The target was peptide deformylase.

Target sequence: MKIVTYPDPVLKKKIAKVKEIGEQELNLVREMIETMLENNGVGLAANQIGVSRRVFVASPTMKRDDVLVLFNPRIIGKSGSVEDMEGCLSLPGITATVRRANTVVVEGWDINGKTQKIKATGLLARIIQHEVDHLNGKLFIHRLPFRERKKLLKEYFNKCG

Starting binder sequence: MQLPTEAEQAAGVITRIFEEGTPESYKLAVDLAESFIEKASPEDRPIFERALRRLQDYLRRHQ

The predicted pose of the binder on its target:
Amino acid sequence: MKIVTYPDPVLKKKIAKVKEIGEQELNLVREMIETMLENNGVGLAANQIGVSRRVFVASPTMKRDDVLVLFNPRIIGKSGSVEDMEGCLSLPGITATVRRANTVVVEGWDINGKTQKIKATGLLARIIQHEVDHLNGKLFIHRLPFRERKKLLKEYFNKCG
Amino acid sequence: MQLPTEAEQAAGVITRIFEEGTPESYKLAVDLAESFIEKASPEDRPIFERALRRLQDYLRRHQ
């Protein structure tokens, strides 16, 4: 699948919840995992491939057999504060240091429709926050001070222009 | 989410050093950027050249 890039409108939308998980949703997850791995990503939200479904996939190890899939993810707890660098497949060629919670608790459905509650730390916590932001219409640049965001967007459009 | 490359991580460190805001940190950051440019592969060199350009632009504006 092709990754959509900023400023595509689908990246700015709050994505609606999935009501049920059927064959269409399972095919979507398969395509998302393939797209993430082919692009050397550690996380992907469905709206990054133009699909308005509330699901993300994450793999800190970038391995097919080590992928977290959550439908309707909701962060219900956060603690700690850590700065580290992030890039985004929908903002190719730019990176920035972003402050995130070090620990999150996220709730969502697995591929069987079963509710999961996951406590994550470190890189996985960062990925979850990044991907949930996508589903809420937010990119990592929206977490930066305005001056830095403006500078990075100038560079982004210069490369793409 | 995508992880930064080693070069992007190094450029990020250079920026953080620069942001300390002392004459010593400005010199260190510029020196590091120049050193990475000299050693970098053709693929990575632009990352450090952009970092150096940003630092030099800042210093020019704040002479």

None of these binders was made or tested, so every structure and binding effect is a prediction.

## Mutant 1: Gln2Phe

Against the target, the Gln2Phe form was predicted to perform worse than the starting design. Gln2, in the binder's N-terminal loop, had made a backbone-to-backbone hydrogen bond with target Gly87 and rested against Gly87 and Leu89. With phenylalanine, the binder could not be placed reliably, so a poor fit for the rigid ring was only a guess. The starting design remained the current lead.

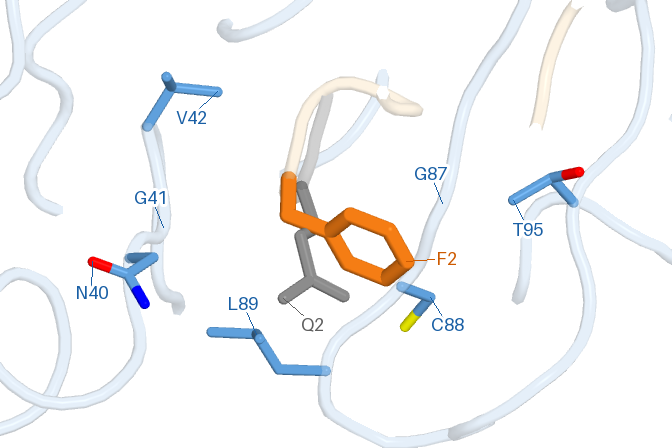
Gln2Phe near target Gly87, Cys88 and Leu89, with the old side chain gray, the new one orange and target residues blue. Throughout, dashed lines are the polar contacts of just the one model drawn; some don't hold up in repeat predictions, and the text doesn't count them.

## Mutant 2: Gln2Arg

When Gln2Arg was applied, binding was expected to strengthen. Arginine kept glutamine's contacts, added packing against target Cys88 and hydrogen-bonded to the backbone of target Ile94. Its length and hydrogen-bond-donating tip probably supplied useful reach in this pose. This mutant became the current lead.

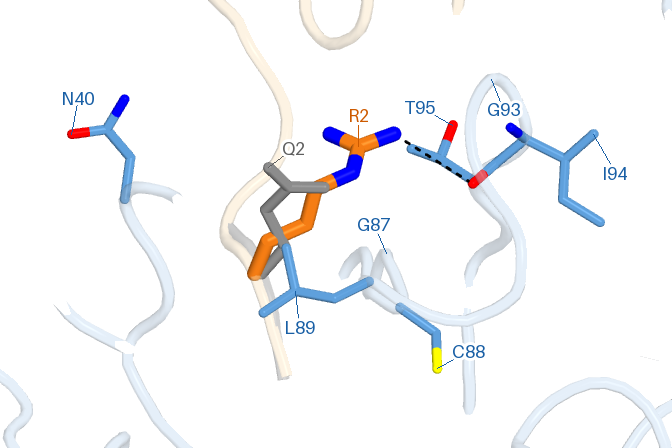
Gln2Arg beside target Gly87, Cys88, Leu89 and Ile94.

## Mutant 3: Gln9Leu

The computed verdict on Gln9Leu was essentially unchanged binding. Gln9, in the binder's first helix, only grazed target Met85, and leucine did the same. With so little contact, a more hydrophobic side chain presumably had little to gain. The edit was not kept.

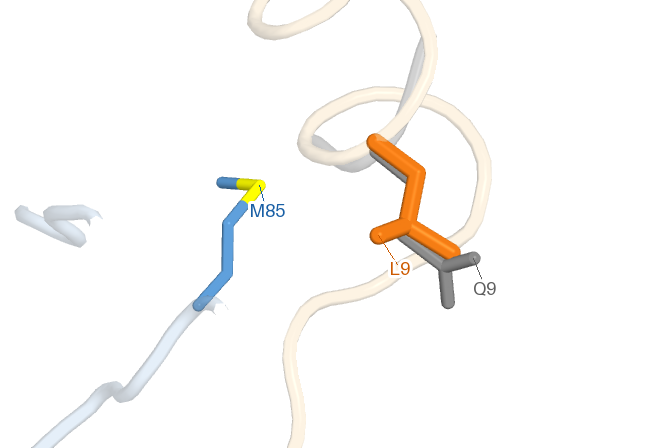
Gln9Leu beside target Met85.

## Mutant 4: Met1Lys

Met1Lys was predicted to make the binder far less potent at binding than the current lead. Consider where Met1 had sat: it nestled among target Val42, Glu86, Arg126, Ile127 and His130, while its backbone hydrogen-bonded to target Glu131 and to the backbones of Val42 and Gly43. Lysine gave no dependable pose. A charged tip probably suited this snug site less well than methionine's nonpolar thioether.

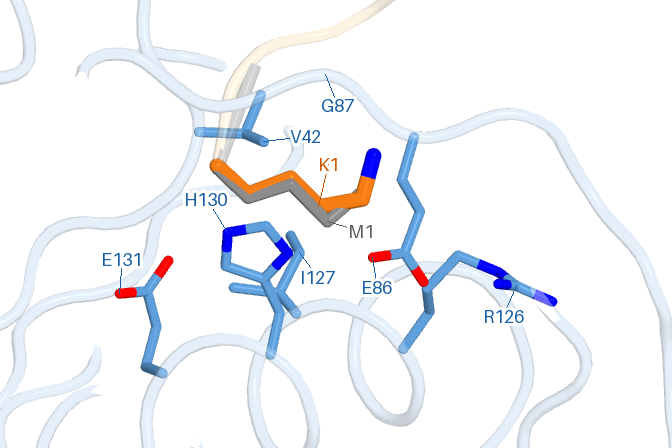
Met1Lys among target Val42, Glu86, Ile127 and His130.

## Mutant 5: Arg2Asn

As a variant of the current lead, Arg2Asn was a far weaker predicted binder. Arginine had lain along target Gly87, Cys88 and Leu89 and reached the Ile94 backbone, whereas the asparagine mutant had no trustworthy placement. The much shorter side chain may have given up support that this version of the binder still needed. Arg2 stayed.

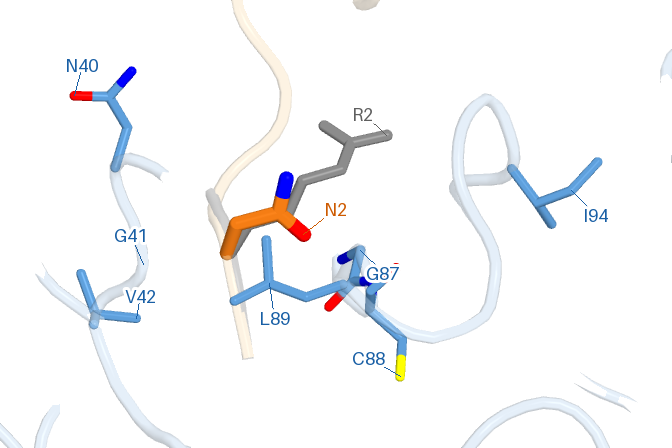
Arg2Asn near target Gly87, Leu89 and Ile94.

## Mutant 6: Met1Thr

Modeling suggested that, with Met1Thr, the binder lost much of its affinity. No convincing complex emerged. Threonine is short, polar and branched close to the backbone, so it probably could not fill the space methionine had occupied between target Val42, Ile127 and His130. Being uncharged was apparently not enough here.

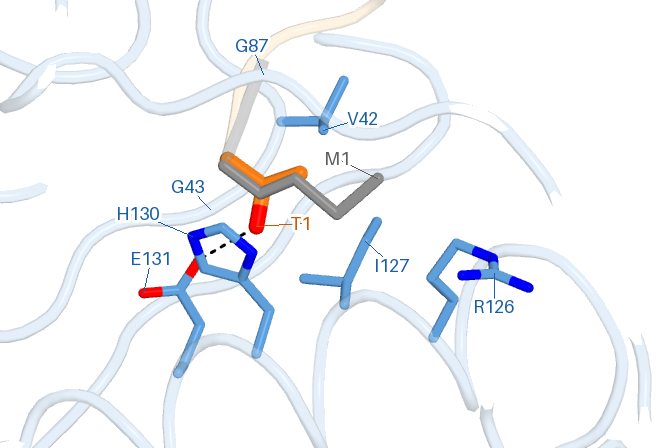
Met1Thr among target Val42, Gly43, Ile127 and His130.

## Mutant 7: Arg2Tyr, Leu3Ser and Arg54Tyr

The form carrying Arg2Tyr, Leu3Ser and Arg54Tyr was predicted to perform far worse than the current lead. In the binder's loop, Arg2 had bonded to the backbone of target Ile94, and Leu3 had leaned on target Val42 and Leu123. Arg54, in its third helix, had formed a salt bridge with target Glu155. The mutant's pose was uncertain, and with reach, hydrophobic bulk and charge all altered together, no single edit could be blamed.

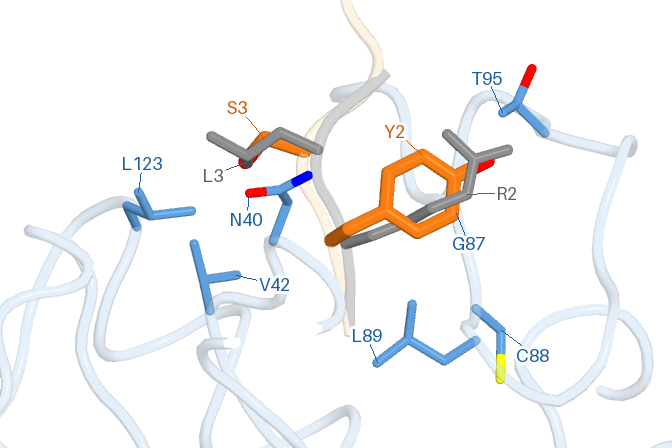
Arg2Tyr and Leu3Ser near target Val42, Gly87, Leu89 and Leu123.

## Mutant 8: Arg2Phe, Leu3Phe and Glu8Asp

With Arg2Phe, Leu3Phe and Glu8Asp applied, binding was expected to weaken. Binder Phe2 preserved the contacts with target Gly87, Cys88 and Leu89 but lacked the Ile94 hydrogen bond, while binder Phe3 still met target Val42 and Leu123. In the first helix, Asp8 lost the contact Glu8 had made with target Thr95.

The binder also shifted. Its Arg16 gained a salt bridge with target Asp84, and its Leu28 met target Pro60 and Leu123. Its Arg50 escaped the like charge of target Lys159, but its Arg54 lost the bridge to target Glu155. These mixed changes pointed to no single cause, and none of the edits was kept.

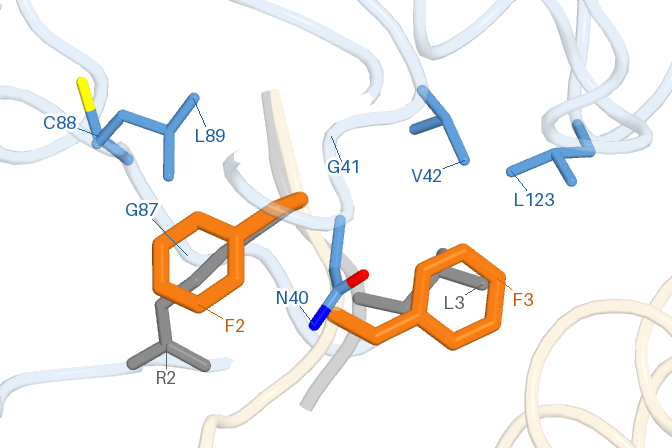
Arg2Phe and Leu3Phe near target Val42, Cys88, Leu89 and Leu123.

## Mutant 9: Met1Arg

The predicted verdict on Met1Arg was greatly reduced binding. Methionine had fitted against target Arg126 and His130, but arginine left the binder without a well-defined position. As with lysine, burying a positive charge was probably costly, and the nearby target Arg126 may have added repulsion.

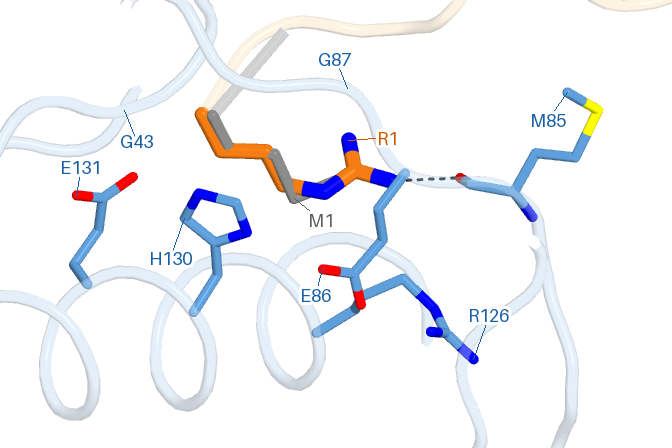
Met1Arg among target Glu86, Arg126, His130 and Glu131.

## Mutant 10: Glu8Trp

Glu8Trp was predicted to render the binder far more potent at binding than the current lead. Curiously, while glutamate had touched target Thr95, tryptophan made no lasting contact with the target at all. Instead, the pose moved. Binder Pro4 now met target Thr95, binder Gln9 met target Met85, and binder Arg16 met target Asp84. Meanwhile, binder Arg2 gave up target Cys88 and Ile94, and binder Leu3 eased away from target Leu123.

Tryptophan may have favored a different seating of the first helix, though the contacts did not reveal how. This mutant, carrying Arg2 and Trp8, became the current lead.

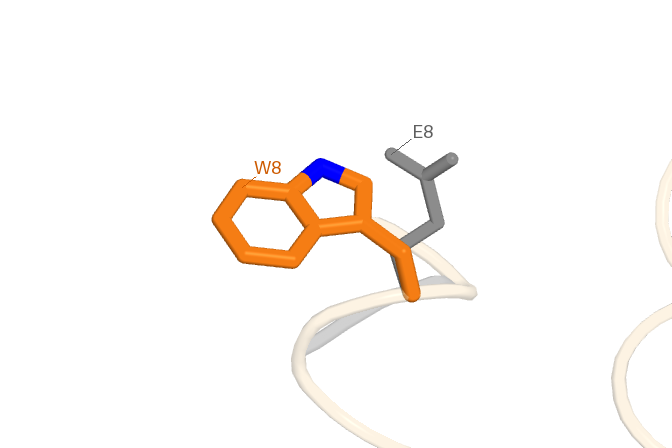
Glu8Trp, with the old binder laid onto the new pose and no target residue close enough to be drawn.

## Mutant 11: Leu3Ala

As a variant of the current lead, Leu3Ala was a much weaker predicted binder. Leu3 had only brushed target Leu123 in this pose, yet with alanine no reliable complex was found. So light a contact did not explain the loss. Perhaps leucine's bulk helped hold the binder's N-terminal loop in shape.

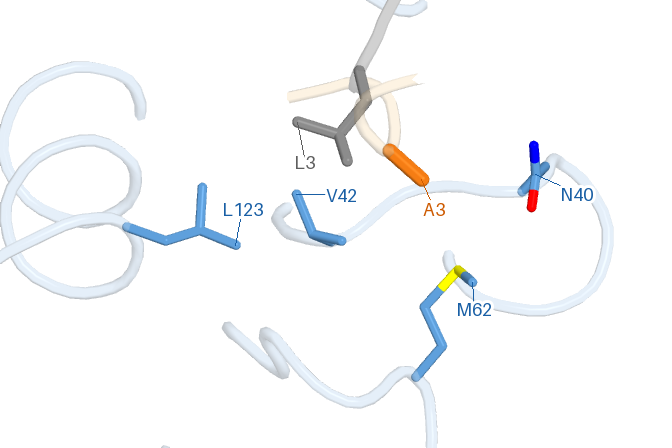
Leu3Ala near target Val42, Met62 and Leu123.

## Mutant 12: Met1Leu, Asp31Thr and Leu32Tyr

Modeling suggested that Met1Leu, Asp31Thr and Leu32Tyr together cost a great deal of affinity. In the binder's second helix, Asp31 had touched target Thr61 and formed a salt bridge with target Lys63, while Leu32 had lain against target Thr61 and Met62. The edits removed that charge, enlarged its neighbor and put a branched side chain at position 1. Any of these might have hurt, and the uncertain pose could not separate them.

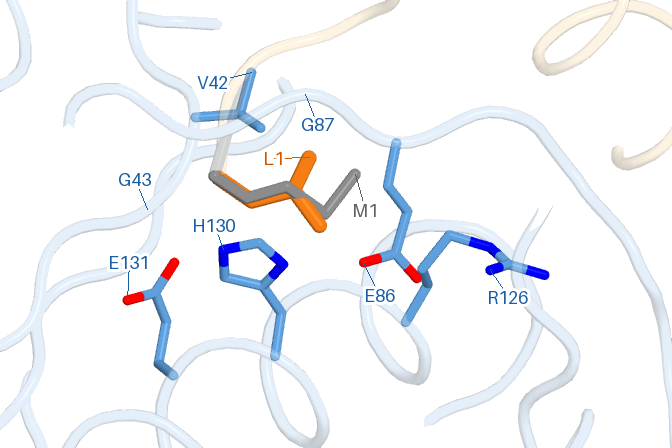
Met1Leu among target Val42, Glu86, Arg126 and His130.

## Mutant 13: Ser35Asp

Against the target, the Ser35Asp form was predicted to do far worse than the current lead. Ser35, also in the second helix, had hydrogen-bonded to the backbone of target Thr61 and sat against target Met62. Aspartate yielded no credible placement. It is larger, charged and normally unable to donate a hydrogen bond as serine's hydroxyl can, which plausibly made it a poor fit so near the target's backbone.

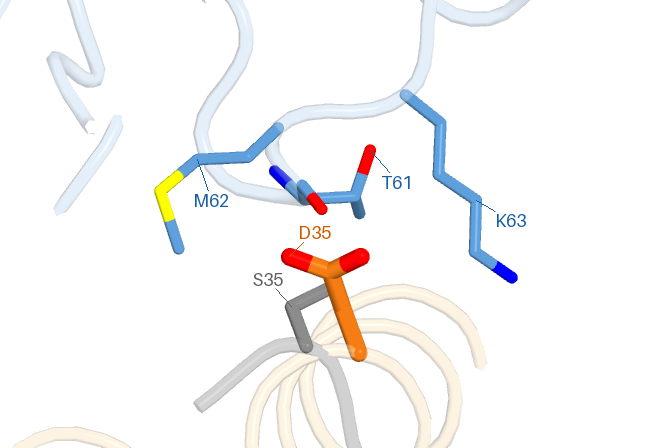
Ser35Asp beside target Thr61, Met62 and Lys63.

## Mutant 14: Met1Phe, Val13Asn and Lys39Met

When Met1Phe, Val13Asn and Lys39Met were applied, binding was expected to weaken sharply. Val13, in the first helix, had only skimmed target Asp84 and Met85. Lys39, in the second, had hydrogen-bonded to target Asn40 and the Leu37 backbone while lying against Met62. The new pose was unresolved. Crowding by a ring at position 1 and the loss of lysine's amino group were both plausible causes, but no edit was isolated.

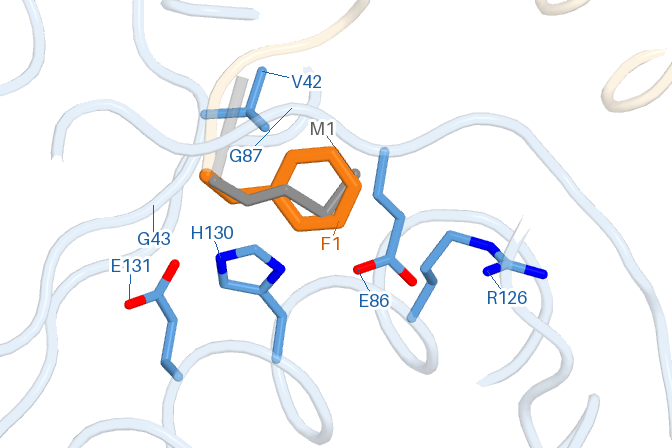
Met1Phe among target Val42, Gly43, Arg126 and His130.

## Mutant 15: Arg2Gln, Glu6Asn and Lys39Arg

The computed verdict on Arg2Gln, Glu6Asn and Lys39Arg was improved binding. Binder Gln2 kept the contacts with target Gly87 and Leu89 and regained Cys88. Since arginine had already lost its bond to target Ile94, its reach may no longer have mattered. Position 6, in the binder's loop, had no stable target contact before or after.

Binder Arg39 retained lysine's contacts and added a hydrogen bond to the backbone of target Met62, consistent with the extra donors on its guanidinium group. The credit belonged to the three edits jointly, and this mutant became the current lead.

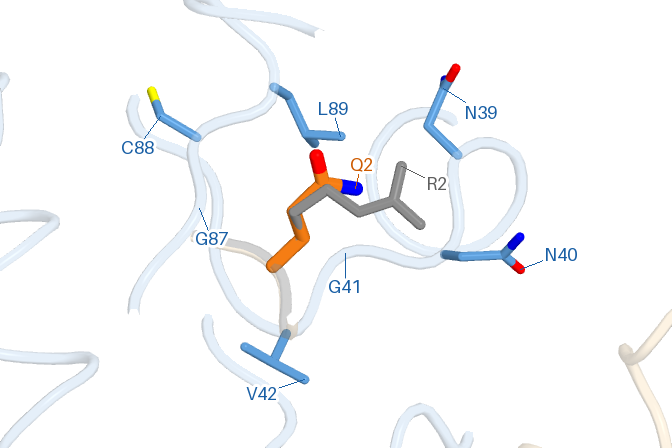
Arg2Gln near target Asn40, Gly87, Cys88 and Leu89.

## Mutant 16: Gln2Asn

Gln2Asn was predicted to leave the binder about as potent at binding as the current lead. Asparagine kept the backbone bond to target Gly87 and the packing against Gly87 and Leu89. It traded packing against target Cys88 for hydrogen bonds to the backbones of Cys88 and Leu89.

Recall that asparagine here had fared very badly in mutant 5. The reseated binder perhaps depended less on this side chain, a reminder that a residue's value depends on the design around it. Gln2 was retained.

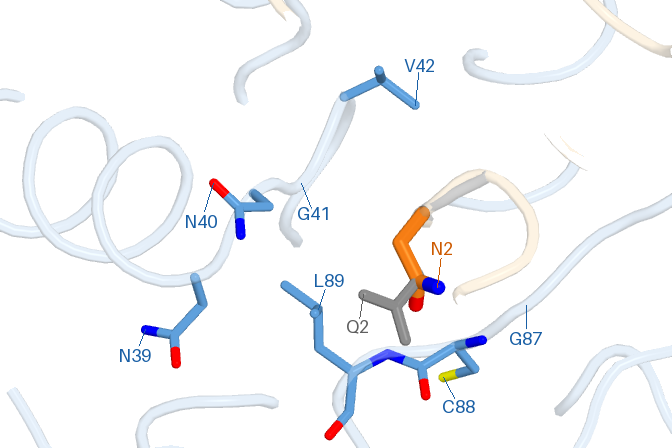
Gln2Asn near target Asn40, Gly87, Cys88 and Leu89.

## The final design and its lessons

The best design overall was mutant 15, predicted to bind far better than the start, with a confidently modeled interface. It carried Glu6Asn, Glu8Trp and Lys39Arg, with position 2 back at glutamine.

Final binder sequence: MQLPTNAWQAAGVITRIFEEGTPESYKLAVDLAESFIERASPEDRPIFERALRRLQDYLRRHQ

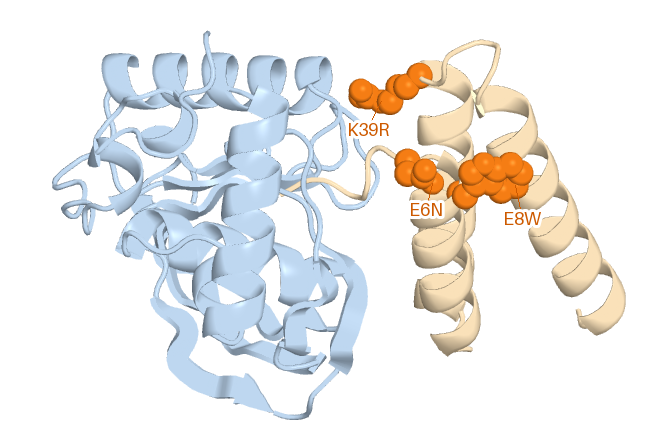
The whole final complex, with the target pale blue, the binder pale orange and the side chains that differ from the start as orange spheres.

So what did this target want? Above all, the predictions favored methionine at binder position 1, flexible and nonpolar, with its backbone bonded to target Val42, Gly43 and Glu131. Position 2 continued the backbone pairing at target Gly87. It favored a polar side chain: arginine in the early pose, and glutamine or asparagine in the final design. Position 3 favored leucine over alanine.

Along the binder's second helix, the predictions favored a small hydrogen-bonding serine at 35, and the best design had a long hydrogen-bond donor, arginine, at 39. Its hydrophobic Leu28, Leu32 and Phe36 covered the target stretch from Pro60 to Met62, and its acidic Asp31 and Glu34 paired with target Lys63, although none of these five was edited alone. In the first helix, Arg16 paired with target Asp84, and tryptophan was strongly favored at 8, apparently indirectly.

The predictions argued against positive charge or threonine at binder position 1, against trimming Leu3 to alanine and against aspartate at 35. They also disfavored every mutant with an aromatic ring at position 2, though all of those were tried before the binder carried Trp8.